# Designing a helical minibinder against an archaeal PRC-barrel protein

A site that mixes exposed hydrophobic side chains with charges and free backbone groups poses a chemical problem: a binder must cover the nonpolar surface without leaving buried polar groups unpaired. The target here, a PRC-barrel domain-containing protein from Candidatus Bathyarchaeota, presents such a site to an 89-residue minibinder.

Target sequence, possibly one domain of the protein: MRFSELIGRELYCENMKIGKITNIIVDEEKWKITHFEIELKKEAAFEILGVKSTVKNVLAISAVGPSSKAMAKDGINLQVALGQLRIYLRPP

Starting binder: GVFEFEFNAEEFQELLKEFRKYPESDEDKEEEKRLVQEIYFYLWIYEEFIEEAEEDGNGPEIIEEFEEEFEEALEELRELLEKIKRANA

Predicted structure:
């Protein structure tokens, strides 16, 4: 898989797989991604949002953190604590 | 590094303007969308993370892969535009 393939890229938080990227949201005036559309896996959706199913949500890109430590060849390690992650999420 | 990235980002913007001049098939629209998404991802990584990745010991490998793939995506976008231009000649 090419490192640039963004859709389907896995998301981790505190070294646990929490879901995947399903789309991006861009500010076209600034040529910047502002959010990821994501799908949370069932276990993470329950832990974070109290929902008993996989769920689509929108993740502010600031949740990744300022550190390049988040970036890996096959995933993104969100640099916020799992307990803080809800702050960066909103429904689609 | 920074010089090449800024030059390539300006080319990306010019290519987007050129695409707007021509009608596209649904297949070409989907391919353009895929490439554009990849390029936006690279712009984000470069702006936010590439220099920090170098400092963390994984940087050289990650940066080299990002730069190579960015240039490949840009080349694919150029080739797609030429295909579209030929189809509309």

All structures and binding effects are computed rather than measured, and may be mistaken. Each variant is built on, and compared with, the best design so far, called the template.

## Helix 2 and the target's N-terminus

The first variant combines p.Glu38Asp and p.Phe41Val in binder helix 2, and predicted affinity increases. Where Glu38 rests against target Ser4, the shorter Asp38 forms a salt bridge with target Arg2 and a hydrogen bond to the backbone of target Phe3. Val41 keeps the phenylalanine's contact with target Leu6 and exchanges target Arg9 for Met1 and Phe3. The pose shifts, suggesting that smaller side chains let the helix settle against the N-terminus. Both edits enter the template, their separate contributions unknown.

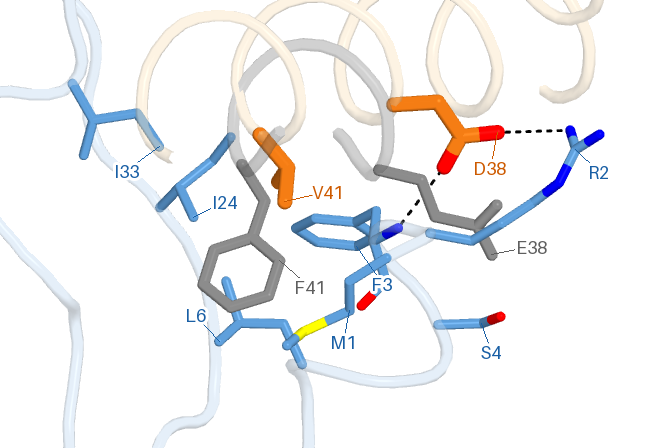
Edits p.Glu38Asp and p.Phe41Val, with old side chains in gray, new ones in orange, and target residues including Met1, Arg2, Phe3 and Leu6 in blue. In every panel, a dashed line is a polar contact in that particular model; only those that persist from model to model count as bonds in the text.

Pairing p.Asp38Ser with p.Glu52His, further along helix 2, is expected to hurt. Ser38 preserves the backbone hydrogen bond but loses the salt bridge to target Arg2. His52 only grazes target Ser68, to which the glutamate hydrogen-bonds. Either lost carboxylate could account for the decline.

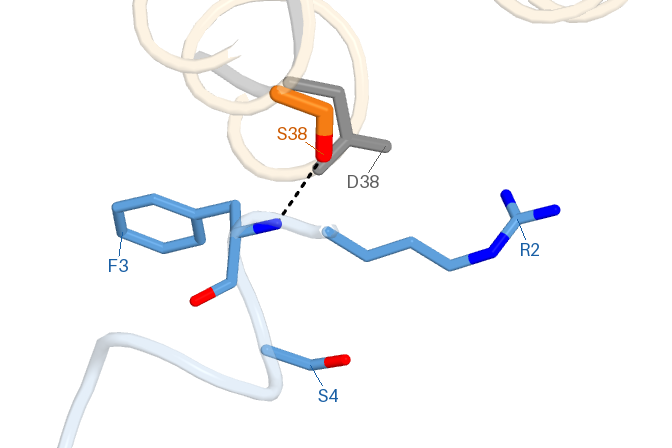
Edit p.Asp38Ser beside target Arg2, Phe3 and Ser4.

With p.Leu16Gln in helix 1 and p.Val41Ala in helix 2, the binder underperforms in silico. Polar Gln16 gives up most of the leucine's contact with target Trp31. Ala41 touches target Ser4 and Leu6 but no longer Met1 or Phe3, and binder Asp38 loses its backbone hydrogen bond. Reduced hydrophobic coverage at either position is a plausible cause.

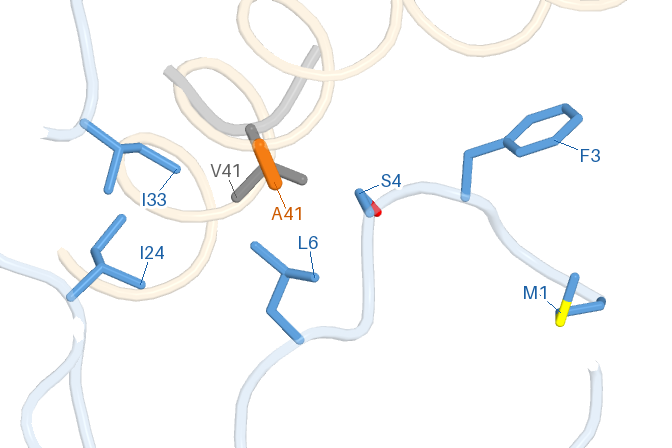
Edit p.Val41Ala among target Met1, Phe3, Ser4 and Leu6.

The single helix 2 edit p.Gln37Val decreases predicted affinity sharply. Binder Gln37 lies against target Phe3 and Ile24, whereas the valine variant cannot be placed reliably on the target. Valine branches at its β-carbon, which may suit this helical position poorly.

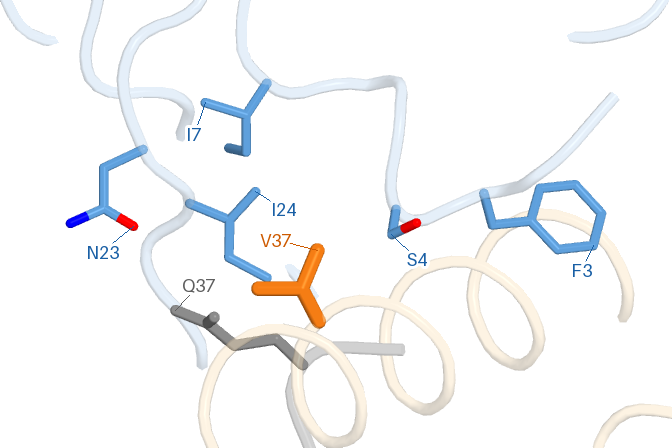
Edit p.Gln37Val near target Phe3, Asn23 and Ile24.

## The middle and far end of helix 2

A variant carrying p.Glu48Met in helix 2 and p.Leu81Tyr in helix 3 outperforms the template in silico. Glu48 lies against target Pro66 and Ser67, while Met48 reaches target Met71, a reasonable partner for a flexible nonpolar chain. Binder Tyr40 gains contact with target Ile33 and binder Glu52 bonds to the backbone of target Ser68, although binder Glu76 loses its salt bridge to target Arg2. Position 81 makes no persistent contact before or after, so Met48 is the likelier, though unproven, contributor. Both edits are carried forward.

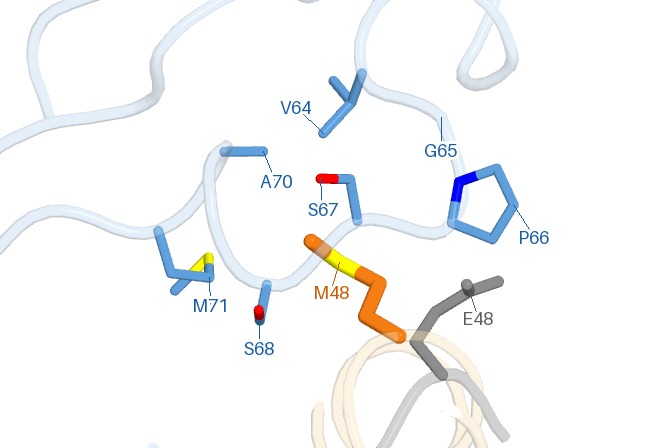
Edit p.Glu48Met alongside target Pro66, Ser67 and Met71.

Predicted affinity decreases when p.Tyr40Phe accompanies p.Tyr42Glu. Phe40 retains the tyrosine's contacts with target Val26, Trp31, Lys32 and Ile33. Glu42 bonds to the backbone of target Met1, where Tyr42 has no stable partner. However, the pose shifts, parting binder Gln13 from target Trp31 and binder Phe49 from target Ser68. The rearrangement may cost more than its new contacts return.

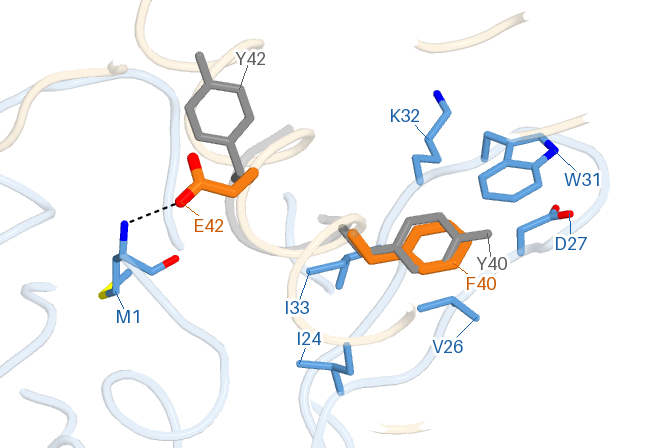
Edits p.Tyr40Phe and p.Tyr42Glu with target Met1, Val26, Trp31, Lys32 and Ile33.

Combining p.Gln37Leu with p.Tyr40Phe leaves predicted affinity essentially unchanged, and the template stands. Like glutamine, Leu37 covers target Phe3 and Ile24, while Phe40 trades target Ile33 for Glu28. Neither the amide at 37 nor the hydroxyl at 40 appears essential, although opposing effects could cancel.

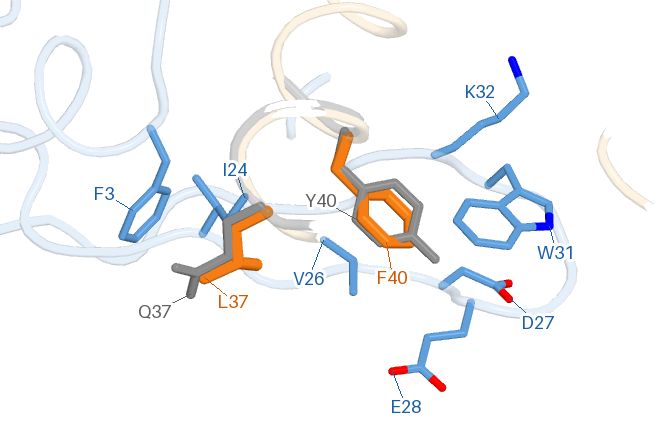
Edits p.Gln37Leu and p.Tyr40Phe with target Phe3, Ile24, Val26, Glu28 and Trp31.

Introducing p.Leu43Pro midway along helix 2 is expected to hurt severely. Binder Leu43 only brushes target Trp31, yet the proline variant yields no dependable binding geometry. Proline lacks a backbone amide hydrogen and probably disrupts the helix that carries most of the interface.

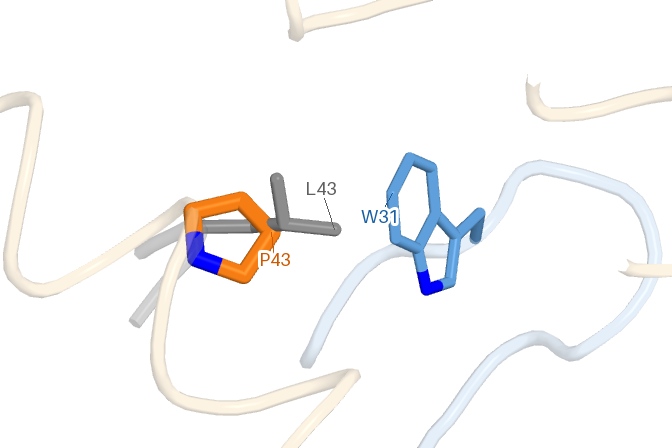
Edit p.Leu43Pro near target Trp31.

## Helix 1 and target Trp31

In helix 1, p.Gln13Met is neutral in silico and is not retained. Both glutamine and methionine lean on target Trp31, suggesting that a less polar chain of similar length adds little here.

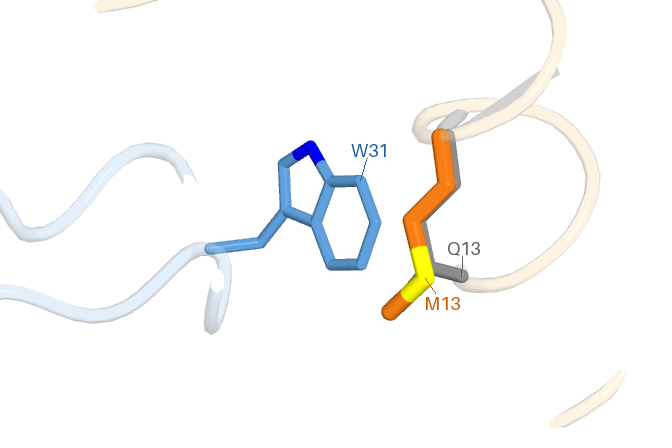
Edit p.Gln13Met beside target Trp31.

Together, p.Phe12Asn in helix 1 and p.Glu72Trp in helix 3 make no appreciable difference to predicted affinity. Asn12 engages target Trp31 more than phenylalanine does, and binder Phe7 and Ala9 also reach that ring, but binder Gln37 loses target Ile24. Position 72 stays at the fringe of target Arg2. The gains and losses may balance, and neither edit is kept.

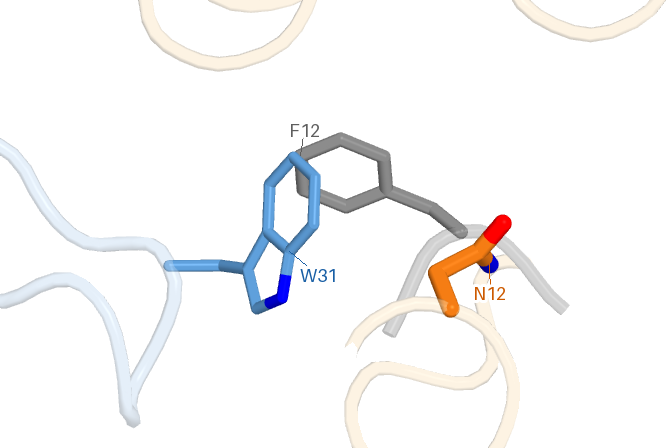
Edit p.Phe12Asn next to target Trp31.

## The surface from target Arg2 to Trp31

Back in helix 2, p.Asp38Trp underperforms badly in silico. Trp38 touches target Arg2 and hydrogen-bonds to target Ser4, but forfeits the aspartate's salt bridge and its bond to the backbone of target Phe3. A bulky neutral ring seems a poor substitute for a compact anion.

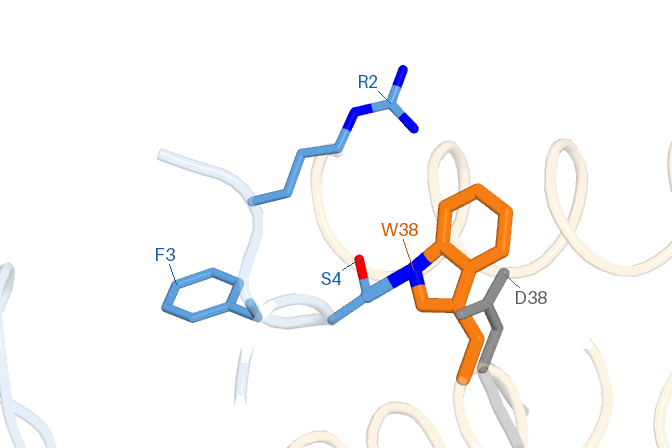
Edit p.Asp38Trp with target Arg2, Phe3 and Ser4.

Predicted affinity decreases steeply with p.Arg20Tyr in helix 1 and p.Asp38Leu in helix 2. No reliable complex emerges, so new contacts cannot be assigned. Binder Arg20 has no lasting target contact, whereas leucine cannot reproduce the polar interactions of Asp38. This points to position 38 without isolating it.

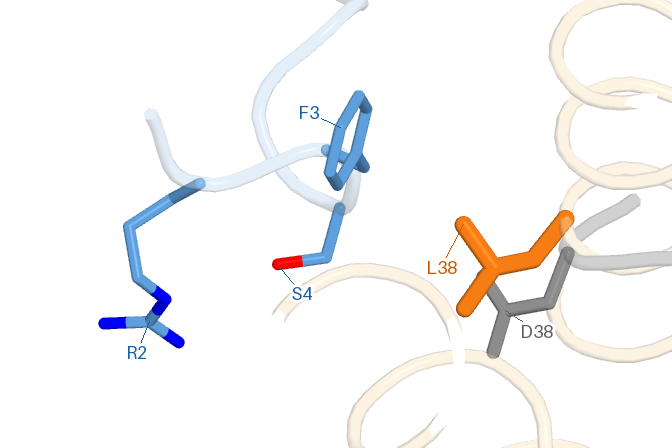
Edit p.Asp38Leu near target Arg2, Phe3 and Ser4.

The helix 2 pair p.Gln37Phe and p.Val41Met is expected to hurt greatly. Phe37 still meets target Phe3 and Ile24, and Met41 adds target Arg2 to the valine's partners, while binder Ile45 loses target Met1. These contacts do not explain so large a decline, though crowding by two larger side chains is possible.

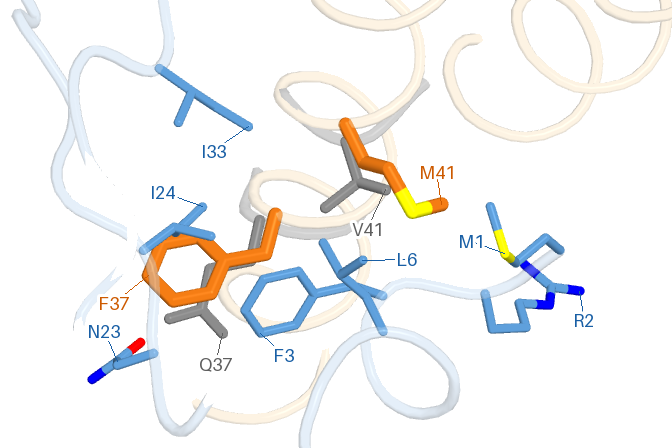
Edits p.Gln37Phe and p.Val41Met among target Met1, Arg2, Phe3, Leu6 and Ile24.

A variant with p.Gln13Lys in helix 1 and p.Gln37Leu in helix 2 roughly matches the template in silico and is not adopted. Lys13 maintains contact with target Trp31, as Leu37 does with target Phe3 and Ile24. Their aliphatic carbons presumably stand in for those of the glutamines.

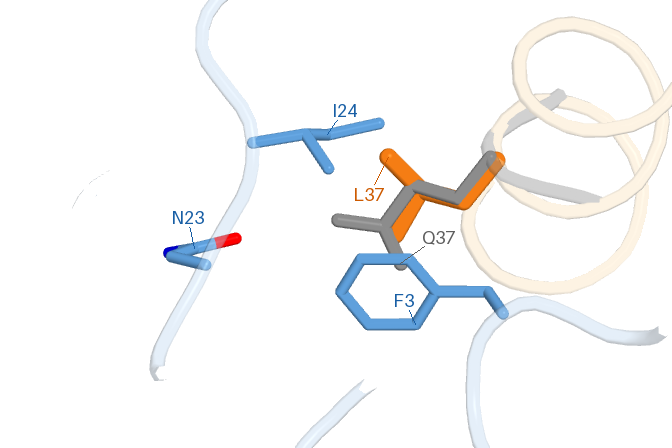
Edit p.Gln37Leu beside target Phe3, Asn23 and Ile24.

When p.Gln37Ile joins p.Tyr40Phe, predicted affinity decreases. Ile37 keeps target Phe3 but loses Ile24, and Phe40 again swaps target Ile33 for Glu28. The earlier neutral variant with Leu37 and Phe40 differs only at position 37, which implicates isoleucine. Taken with the valine result, this suggests that β-branching is unfavorable here.

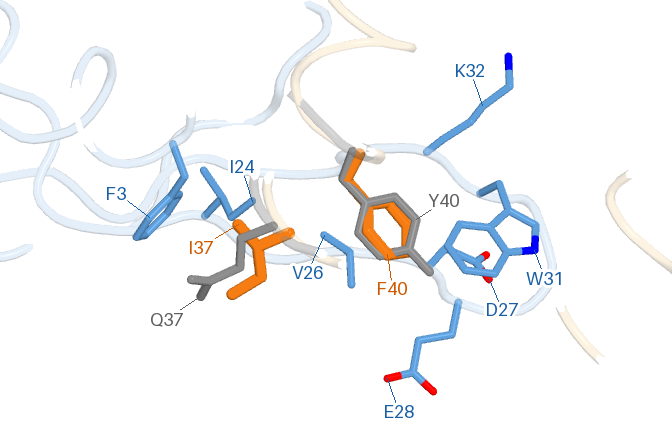
Edits p.Gln37Ile and p.Tyr40Phe with target Phe3, Ile24, Val26, Glu28 and Trp31.

On its own, p.Leu16Met in helix 1 is expected to help, and it joins the template. Both side chains contact target Trp31, so the contacts alone do not explain the gain. Methionine's flexibility and polarizable sulfur may give a closer fit to the indole ring.

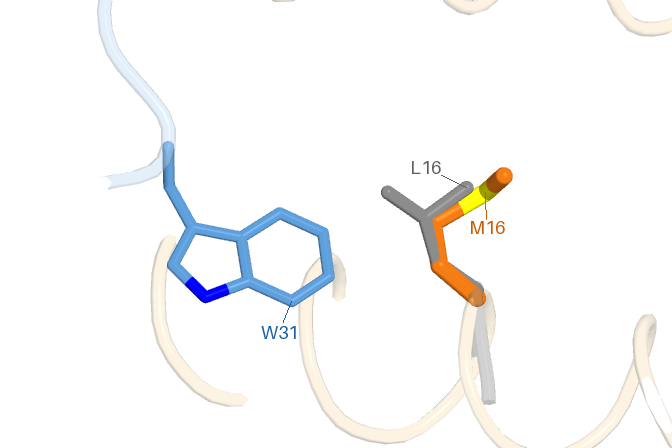
Edit p.Leu16Met beside target Trp31.

## The whole interface

The best design carries p.Leu16Met, p.Glu38Asp, p.Phe41Val, p.Glu48Met and p.Leu81Tyr. It far outperforms the starting binder in silico, and its interface is modelled with confidence.

Final binder: GVFEFEFNAEEFQELMKEFRKYPESDEDKEEEKRLVQDIYVYLWIYEMFIEEAEEDGNGPEIIEEFEEEFEEALEELRELYEKIKRANA

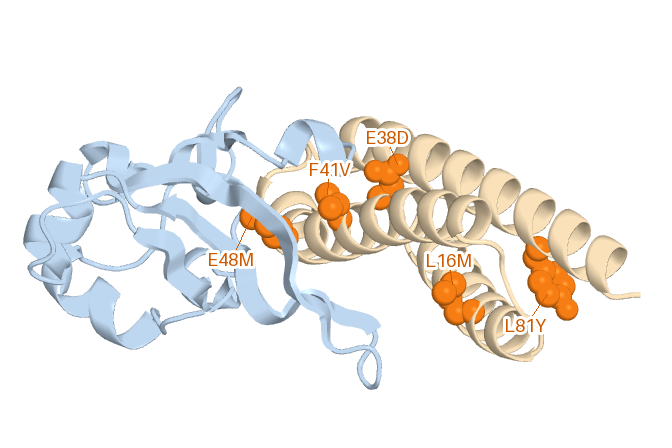
The final complex, with the target in pale blue, the binder in pale orange, and side chains that differ from the start as orange spheres.

The predictions favor an unbroken helix 2 with a hydrophobic center and polar anchors toward each end. At one end, binder Asp38 pairs with target Arg2 and the Phe3 backbone, beside a modest hydrophobe such as valine at binder position 41 and glutamine or leucine at 37. In the center, an aromatic ring at binder position 40 covers target Val26 and Trp31. Binder Trp44 sits among target Leu6, Ile33, Phe36, Ile61, Val64 and Met71, and binder Glu47 pairs with target Lys32, although no variant tests either. At the far end, binder Met48 meets target Met71, and binder Glu52 hydrogen-bonds to target Ser67 and Ser68.

On helix 1, the predictions prefer methionine at 16 against target Trp31, while binder positions 12 and 13 appear tolerant. They disfavor proline within helix 2, β-branching at 37 and replacement of Asp38. Less certainly, because the edits come in pairs, they also disfavor extra bulk at 37 and 41, alanine at 41, a polar residue at 16, glutamate at 42 and loss of Glu52.